# Fitting a minibinder to a Flavobacterium phosphopantetheinyl transferase

A hydrophobic patch edged with charged residues poses two problems at once. A binder has to cover the nonpolar surface closely while giving the polar groups around it suitable partners. The site studied here, on a 4'-phosphopantetheinyl transferase superfamily protein from Flavobacterium sp., was such a patch. Every structure and every verdict on binding below came from computation rather than experiment.

Target sequence: MIGNDVVDLALAARESTISRKGFLDKLFILEEQLFIKTSEDKTLTIWTMWSQKEAVYKILRQKGATRGFYPKKIECISIEKVRYQNEVYYTKTIKEGTCLHTLAVTKKADFKNCISLPCSAPLIYNREIPFFNDNGKLAPATKSHHGELEFIFFLKNLSNFQPAF

Starting binder, 71 residues: QESYDDFADSSGSARARFDLGLAIARALARNKIGDDKARRIMREALRSPDPESMARYFLKQIRSGKFSADQ

Predicted structure:
């Protein structure tokens, strides 16, 4: 399974929503908030951890989780690890200028099988879950956009993958 | 198409600070350390000249129960 999230940090800064009272309480558990509040760059830490949660949420949806808002149940435990219901998911986060992008996979070894697609890539949606037709083989895909930024990936060679049709 | 290459954090220190900082915060919460003391511990650990060594020291102290009386 695969998920991603992109944040345009310049656009996010103009929105100012992270400074509002109760914002952290809605998204982060107390230990996450303690870490955020004591970090050197609180804004970058918030968006990094948020993008980890959003990327993993997309994996949970691919696995059959109900659409919903439960970021506090999706716990950041390190820059590369996120926990949900005693299962660990793996993330990689890249920052280039104002672009923050997190890619998430179910197994750490899957990162080498994540393939970038151009923005025009046709995706097949089944029950709101994106897939990519890789030469007649459906593969799980993920798409995220924010401002002018857009990233599309698919997970190649999933012999254990079974689409929820 | 390109495979997603690991754009690793170009500073291994920045990754280590993130992971150690989050580990300390989680340990402090599990040991019910009060918010004001917890913030001081985090700041002292992460702003030291050698934050990785300081963070490991604080983790050892928290896990040994030295800070539990500050609840």
């Amino acid at each position: 399974m695969i998920g991603n999230d992109v944040v345009d940090l310049a656009l996010a800064a103009r929105e100012s929503t992270i400074s509002r009272k109760g914002f952290l309480d809605k998204l982060f558990i107390l230990e996450e908030q303690l870490f955020i509040k004591t970090s050197e760059d609180k804004t970058l830490t918030i968006w990094t951890m948020w993008s980890q949660k959003e990327a993993v949420y997309k994996i949970l949806r691919q696995k059959g989780a109900t659409r919903g808002f439960y970021p506090k149940k999706i716990e950041c435990i390190s820059i590369e690890k996120v926990r949900y219901q005693n299962e660990v998911y793996y993330t990689k986060t890249i920052k280039e200028g104002t672009c923050l992008h997190t890619l998430a996979v179910t197994k750490k070894a899957d990162f080498k099988n994540c393939i970038s697609l151009p923005c025009s890539a046709p995706l097949i949606y089944n029950r709101e879950i994106p897939f990519f037709n890789d030469n007649g083989k459906l593969a799980p895909a993920t798409k995220s956009h924010h401002g002018e930024l857009e990233f599309i990936f698919f997970l190649k060679n999933l012999s254990n993958f079974q689409p929820a049709f | 198409q390109e495979s997603y290459d690991d754009f690793a954090d170009s500073s291994g220190s920045a990754r280590a600070r993130f992971d150690l900082g989050l580990a300390i915060a989680r340990a402090l919460a599990r040991n019910k350390i009060g918010d004001d003391k917890a913030r001081r511990i985090m700041r002292e650990a992460l702003r030291s000249p050698d934050p990785e060594s300081m963070a490991r020291y604080f983790l050892k102290q928290i896990r040994s129960g030295k800070f539990s009386a500050d609840q």

The binder's first helix lay across target Leu34, Phe35, Met49 and the stretch from Cys76 to Ile79, with target Glu31, Glu75 and Glu80 at the rim. Its second helix reached target Leu34, Phe35 and Thr38, and its N-terminal loop extended toward target Lys92 and Ile94. A script chose the substitutions, applying each set to the best design so far.

## The first helix and the target's central patch

Mutant 1 combined Phe7Leu, Arg15Lys, Asp19Gln and Arg26Tyr. Phe7 had touched target Ile94, and Asp19 had hydrogen-bonded to the backbone of target Ile79. Arg15 and Arg26 had formed salt bridges with target Glu80 and Glu75, respectively. The predicted interface was far worse than that of the starting design. No reliable binding arrangement emerged, possibly because three polar links were disturbed together.

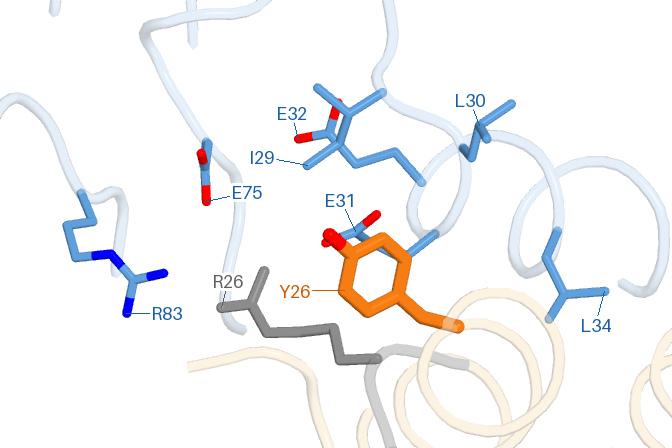
Arg26Tyr, overlaid on the earlier pose near target Glu31, Glu75 and Arg83, with the old side chain gray, the new one orange and target residues blue. In every panel, a dashed line is a polar contact in that particular model; some don't hold up in repeat predictions, and the text doesn't count them.

Mutant 2 paired Ser3Gln with Leu22Phe. Ser3 had only grazed target Lys112 and Cys114, whereas Leu22 sat against target Phe35, Cys76 and Ile77. Applied to the starting design, the pair strongly disfavored predicted binding. The model could not place the binder with confidence. A rigid aromatic ring may have been too bulky for the leucine's space.

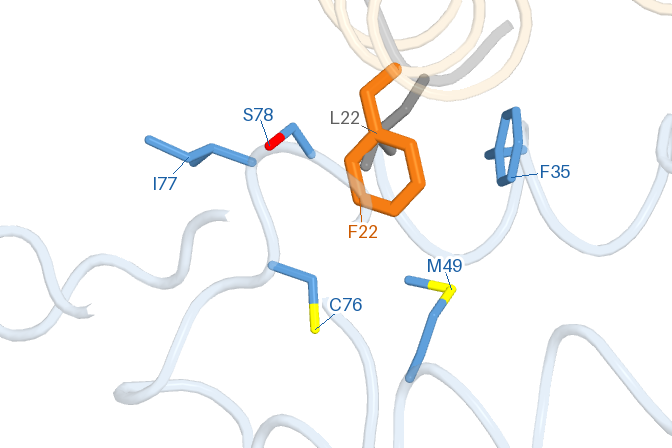
Leu22Phe beside target Phe35, Met49, Cys76 and Ile77.

Mutant 3 carried Asp19Asn and Ala29Val. Asp19 had rested on target Ser78 while bonding to the Ile79 backbone, and Ala29 had touched target Glu31. In this binder, the substitutions greatly boosted predicted binding, and both were carried forward. Asn19 kept the old contacts and added a hydrogen bond to target Glu80, while Val29 also reached target Leu30. Replacing a carboxylate with an amide plausibly turned repulsion from that glutamate into attraction, and valine covered more nonpolar surface. Their separate shares were unknown.

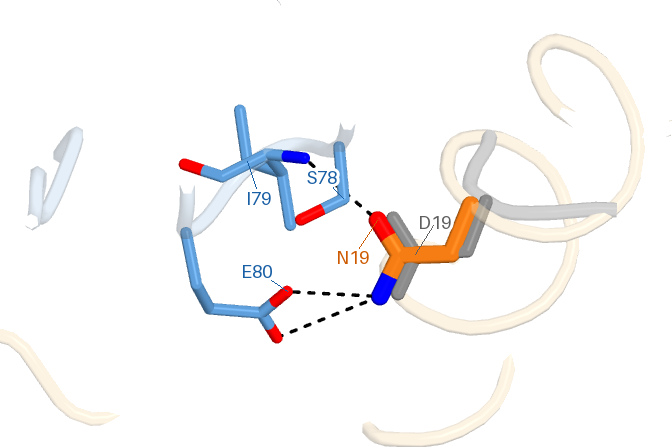
Asp19Asn beside target Ser78, Ile79 and Glu80.

Mutant 4 introduced Gln1Ser, Ala8Trp, Leu22Phe and Arg26Tyr. Gln1 had brushed target Ser116, and Ala8 had touched target Lys92. Leu22 now also reached target Met49, and Arg26 bonded to the backbone of target Ile77. The modelled interface was much poorer than that of the best design so far, with no dependable pose. Both aromatic replacements in the helix had appeared in earlier losing mutants, which suggested crowding without proving it.

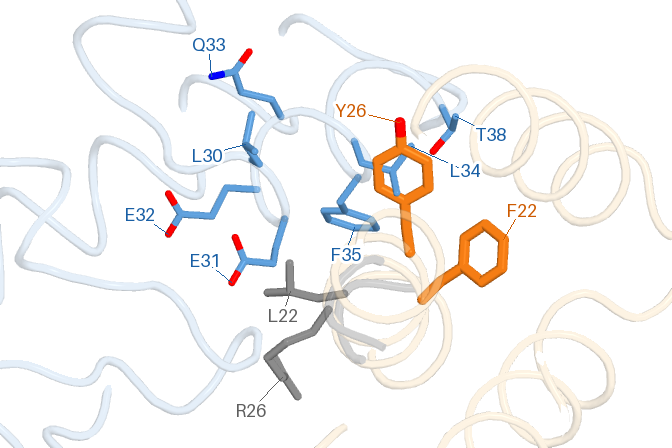
Leu22Phe and Arg26Tyr, overlaid on the earlier pose near target Glu31, Leu34 and Phe35.

## The N-terminal loop and the target's helical face

Mutant 5 comprised Asp5Thr, Phe7Tyr, Ala25Met and Met42Phe. Asp5 had formed a salt bridge with target Lys92, and Phe7 had touched target Ile94. Ala25 and Met42 had both rested on target Leu34 and Phe35. Together, the substitutions heavily disfavored modelled binding. Thr5 and Phe42 had no lasting contacts, Tyr7 moved to target Leu44, Thr48 and Thr93, and Met25 added target Thr38. Binder Leu28 also lost target Leu34, so the larger side chains may have pushed the helices out of place.

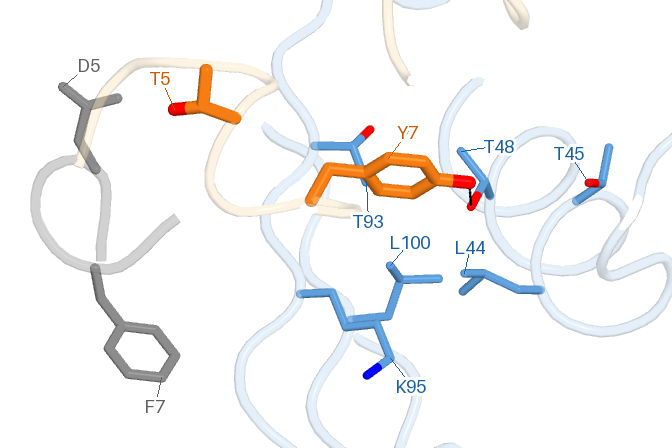
Phe7Tyr and Asp5Thr near target Leu44, Thr48 and Thr93, with the old binder overlaid on the new pose.

Mutant 6 joined Tyr4Arg with Leu28Ile. Tyr4 had lain among target Lys92, Ile94, Leu103 and Phe153 and hydrogen-bonded to target His101, while Leu28 touched target Leu34. The changes sharply reduced predicted binding. Arg4 merely skimmed target Glu96. Ile28 kept its partner, but binder Leu22 lost target Met49, and binder Met42 lost target Leu34 and Phe35. This loosening of the central packing may have mattered more than the loop's departure.

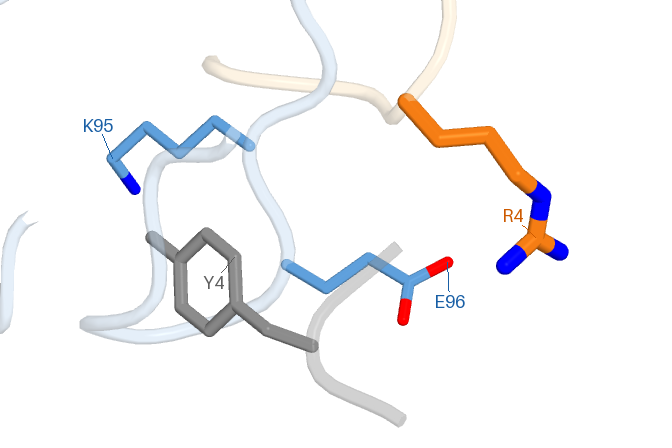
Tyr4Arg near target Lys95 and Glu96, with the old binder overlaid on the new pose.

## Where the two helices meet the target

Mutant 7 carried Phe18Tyr and Leu46Arg. Phe18 had contacted target Phe35, Thr48, Met49, Ser78 and Ile79, whereas Leu46 scarcely reached target Thr38. The computed interface was better than that of the best design so far, and both substitutions were kept. Tyr18 retained only target Phe35 and Ile79. Arg46 lay against target Thr38 and Ser39 and hydrogen-bonded to the Thr38 backbone. A long hydrogen-bond donor probably suited this polar helix end, although the tyrosine may also have contributed.

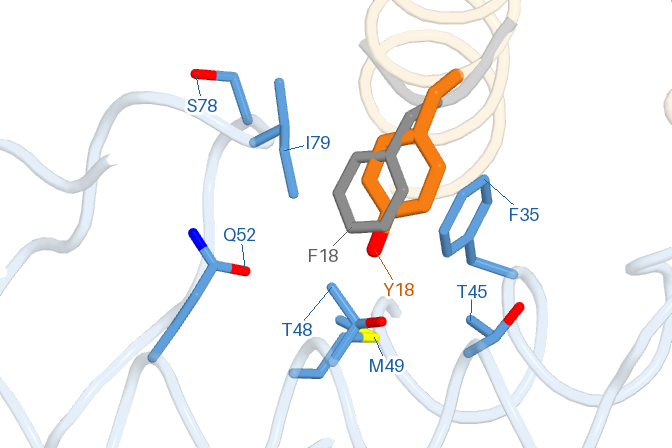
Phe18Tyr among target Phe35, Thr48, Met49 and Ile79.

Mutant 8 combined Arg15Phe, Leu22Met, Met42Ala and Arg46Tyr. Arg15 had paired with target Glu80, and Arg46 with the backbone of target Thr38. Leu22 and Met42 had flanked target Phe35. Applied to the best design so far, the set strongly disfavored predicted binding. Phe15 and Met22 found some new neighbors, but Ala42 held only target Thr38, and Tyr46 shifted to target Glu40. Binder Asn19 also lost its bond to target Glu80. The new packing apparently could not repay the lost polar links and the uncovered hydrophobic surface.

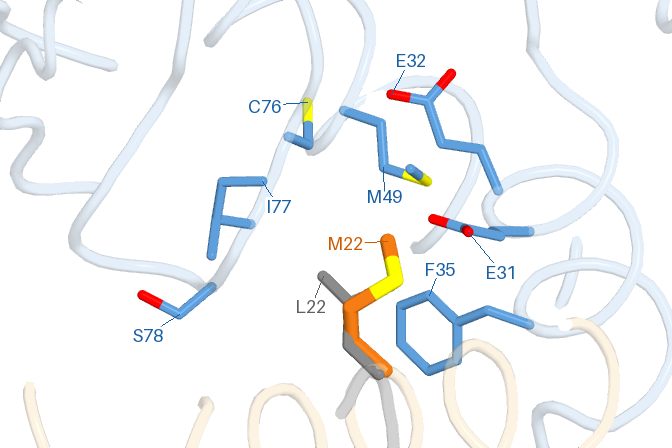
Leu22Met beside target Glu32, Phe35, Met49 and Cys76.

Mutant 9 paired Arg26Asn with Leu28Ser. Arg26 had lain along target Glu31 and Ile77 and formed a salt bridge with target Glu75, while Leu28 covered target Leu34. In this binder, the pair greatly reduced expected binding, and no trustworthy pose was found. Short polar side chains presumably lacked the reach and nonpolar surface of those they replaced.

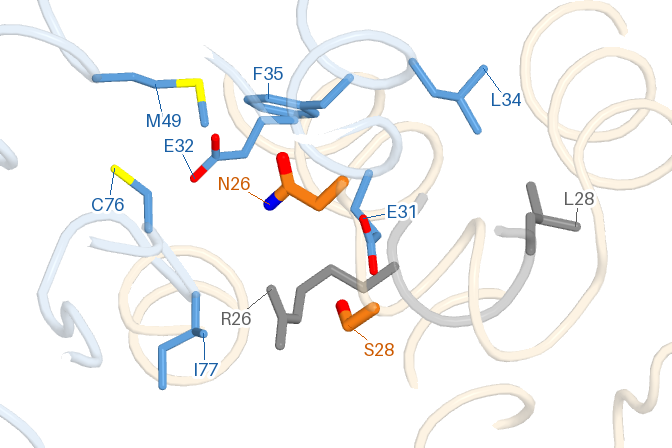
Arg26Asn and Leu28Ser, overlaid on the earlier pose near target Glu31, Leu34 and Ile77.

Mutant 10 introduced Asn19Arg and Ala25Leu. Asn19 had bonded to target Ile79 and Glu80, and Ala25 had sat close against target Leu34 and Phe35. The predicted interface fell far below that of the best design so far. The binder's position became uncertain. Arginine might seem a natural partner for the glutamate, but both sites may have had room only for short side chains.

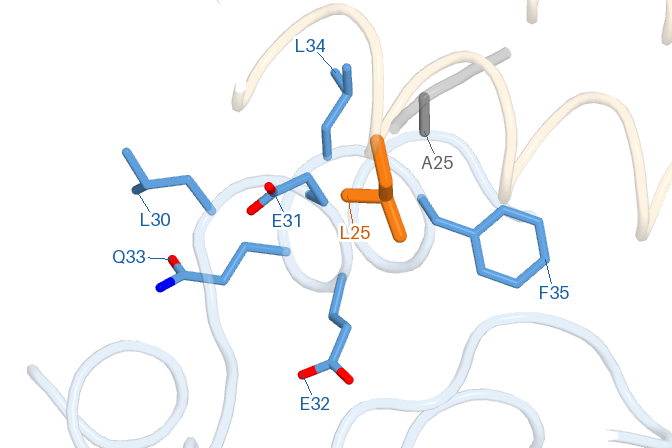
Ala25Leu, overlaid on the earlier pose near target Glu31, Leu34 and Phe35.

Mutant 11 carried Tyr4Thr and Arg26Ile. Tyr4 had contacted target Lys92, Ile94, Leu103 and Phe153, and Arg26 had supplied the salt bridge to target Glu75. The substitutions disfavored computed binding, though less severely than the preceding pair. Thr4 made no steady contact, and Ile26 kept target Glu31 and Ile77 without the salt bridge. Binder Leu22 lost target Met49 and Cys76, and binder Ala38 lost target Leu34, again suggesting a less well seated core.

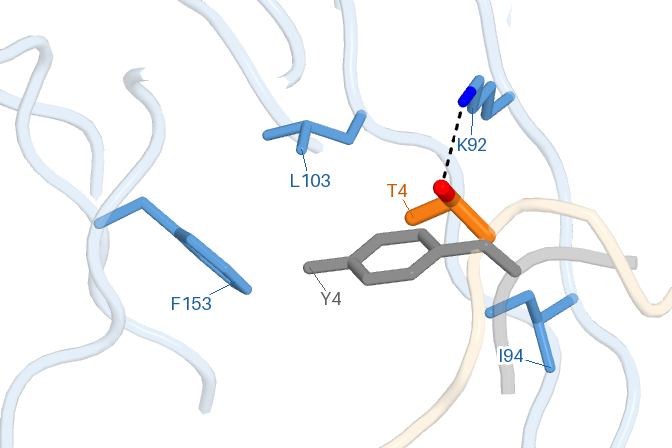
Tyr4Thr near target Lys92, Ile94, Leu103 and Phe153.

Mutant 12 joined Tyr18Arg with Leu28Phe. Tyr18 had rested on target Phe35 and Ile79, and Leu28 on target Leu34. These changes cut predicted binding steeply, leaving no credible arrangement of the complex. A charge on the hydrophobic patch was a plausible cause, as was the extra bulk at position 28.

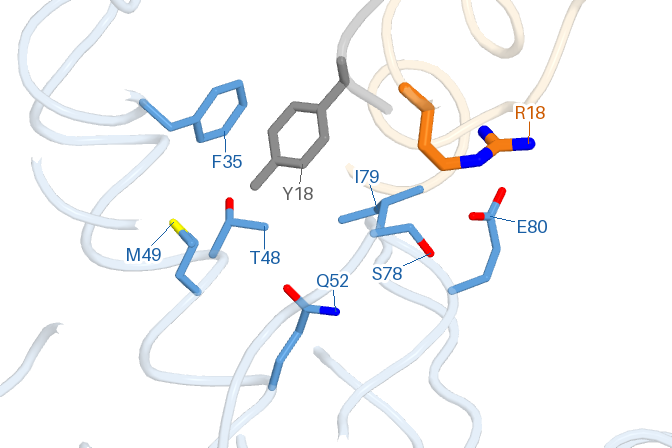
Tyr18Arg, overlaid on the earlier pose near target Phe35, Met49 and Ile79.

## The edges of the interface

Mutant 13 paired Ser3Asn with Arg30Tyr. Ser3 had no regular partner, while Arg30 formed salt bridges with target Glu31 and Glu75 despite lying near target Arg83. The modelled interface was far worse than that of the best design so far. Asn3 bonded to the backbone of target Lys112, and Tyr30 to target Glu31, but binder Ala38 and Met42 lost target Leu34, and binder Leu22 lost target Met49. The new hydrogen bonds seemed a poor exchange for the salt bridges and central packing.

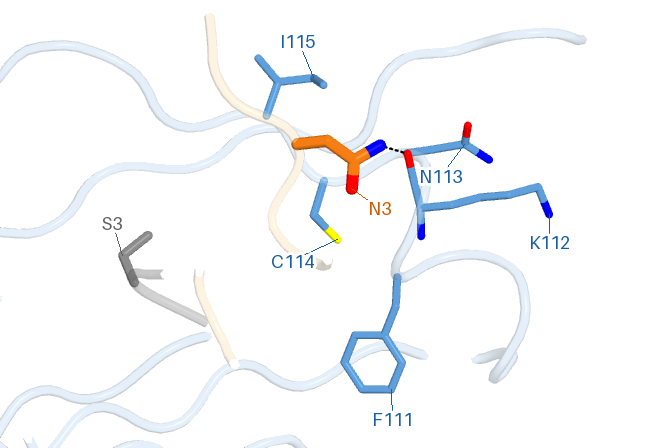
Ser3Asn near target Lys112 and Cys114, with the old binder overlaid on the new pose.

Mutant 14 combined Gln1Asn, Glu2Phe, Tyr4Leu and Pro51Ala, the last in the binder's third helix. Only Tyr4 had made steady contacts, with target Lys92, Ile94, Leu103 and Phe153. Applied to the best design so far, the set favored predicted binding, and all four were carried forward. None of the new residues touched the target consistently, so their contacts did not explain the gain. Elsewhere, binder Arg43 reached target Thr38 and binder Arg46 added hydrogen bonds to target Thr38 and Ser39, while binder Arg26 lost target Ile77. The tyrosine's contacts were evidently dispensable in this combination.

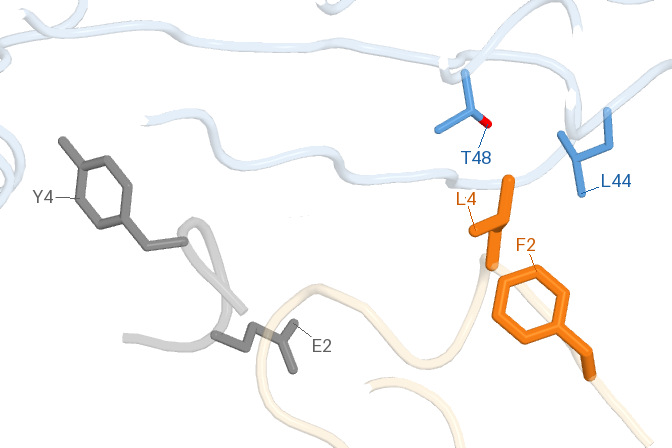
Tyr4Leu and Glu2Phe with target Leu44 and Thr48, the old binder overlaid on the new pose.

Mutant 15 introduced Asn19Gly and Arg30Glu. Asn19 had held its hydrogen bonds to target Ile79 and Glu80, and Arg30 had sat near the like charge of target Arg83. In this binder, the pair greatly reduced modelled binding, and no convincing pose remained. Glycine removed the amide and may have weakened the helix. Glutamate, though complementary to target Arg83, could have been repelled by target Glu31 and Glu75.

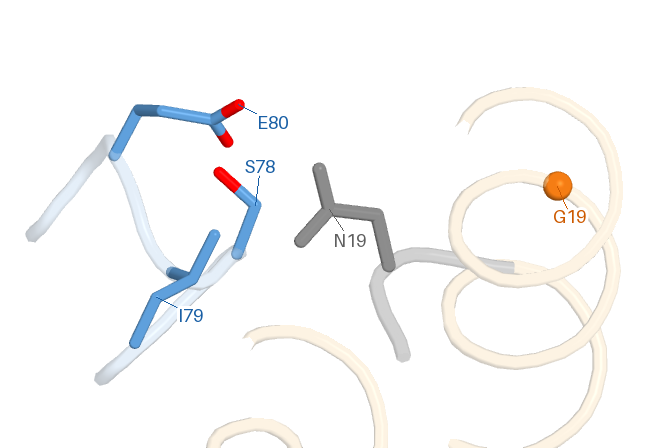
Asn19Gly, overlaid on the earlier pose near target Ser78, Ile79 and Glu80.

Mutant 16 carried Ser11Arg in the N-terminal loop and Ile62Val in the third helix. Neither original residue had a steady target contact. The predicted interface was about equal to that of the best design so far, which was retained. The replacements also stayed clear of the target, probably explaining the lack of effect.

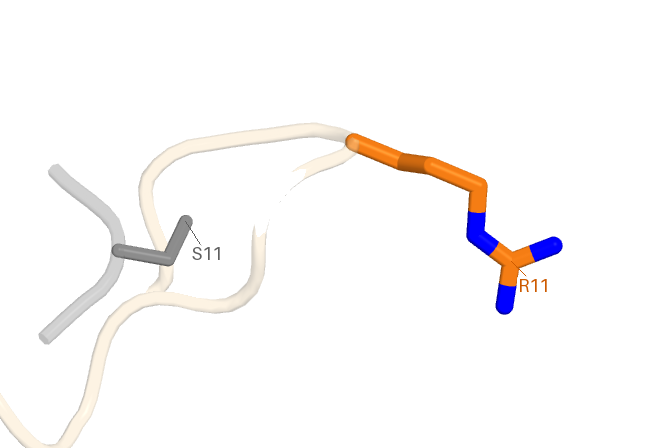
Ser11Arg, with the old binder overlaid on the new pose and no target residue close enough to draw.

Mutant 17 comprised Leu4Tyr, Phe7Met, Leu22Asn and Met42Asp. Leu4 had no lasting partner, and Phe7 now touched target Ile79 and Thr93. Leu22 and Met42 had covered target Phe35 and its hydrophobic neighbors. The set strongly disfavored expected binding, and the binder could not be placed reliably. Burying an amide and a carboxylate against that nonpolar surface was the likeliest cost.

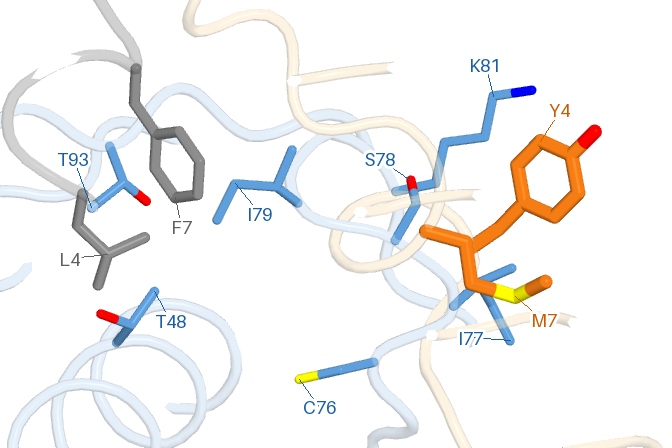
Leu4Tyr and Phe7Met, overlaid on the earlier pose near target Thr48, Ile79 and Thr93.

## What this target wants from a binder

The best design overall was mutant 14, with a confidently modelled interface and far better predicted binding than the start. It carried Gln1Asn, Glu2Phe, Tyr4Leu, Phe18Tyr, Asp19Asn, Ala29Val, Leu46Arg and Pro51Ala.

Final binder: NFSLDDFADSSGSARARYNLGLAIARALVRNKIGDDKARRIMREARRSPDAESMARYFLKQIRSGKFSADQ

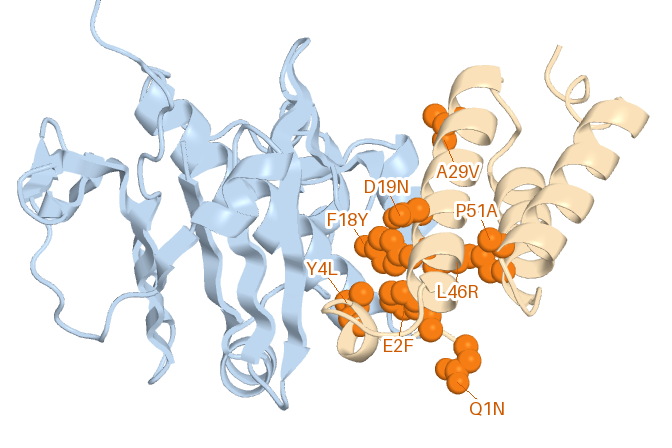
The final complex, with the target pale blue, the binder pale orange and the side chains that differ from the start shown as orange spheres.

Because substitutions always came in groups, the preference at any single position remained an inference. The predictions favored a closely fitted hydrophobic center over target Leu34, Phe35, Met49 and Ile79. On the binder, that meant an aromatic ring at position 18, leucines at 22 and 28, a small alanine at 25 and a flexible methionine at 42, with valine at 29 reaching target Leu30.

Around this center, the predictions favored binder Arg15 and a short, neutral Asn19 facing target Glu80, arginines at 26 and 30 toward the acidic rim at target Glu31, and Arg46 donating hydrogen bonds around target Thr38 and Ser39. Contacts made by the tip of the binder's N-terminal loop were a poor guide to the outcome. The changes to avoid, on these predictions, were extra bulk at positions 22 and 25, charged or small polar side chains on the hydrophobic patch, and trading the rim's salt bridges and hydrogen bonds for peripheral contacts.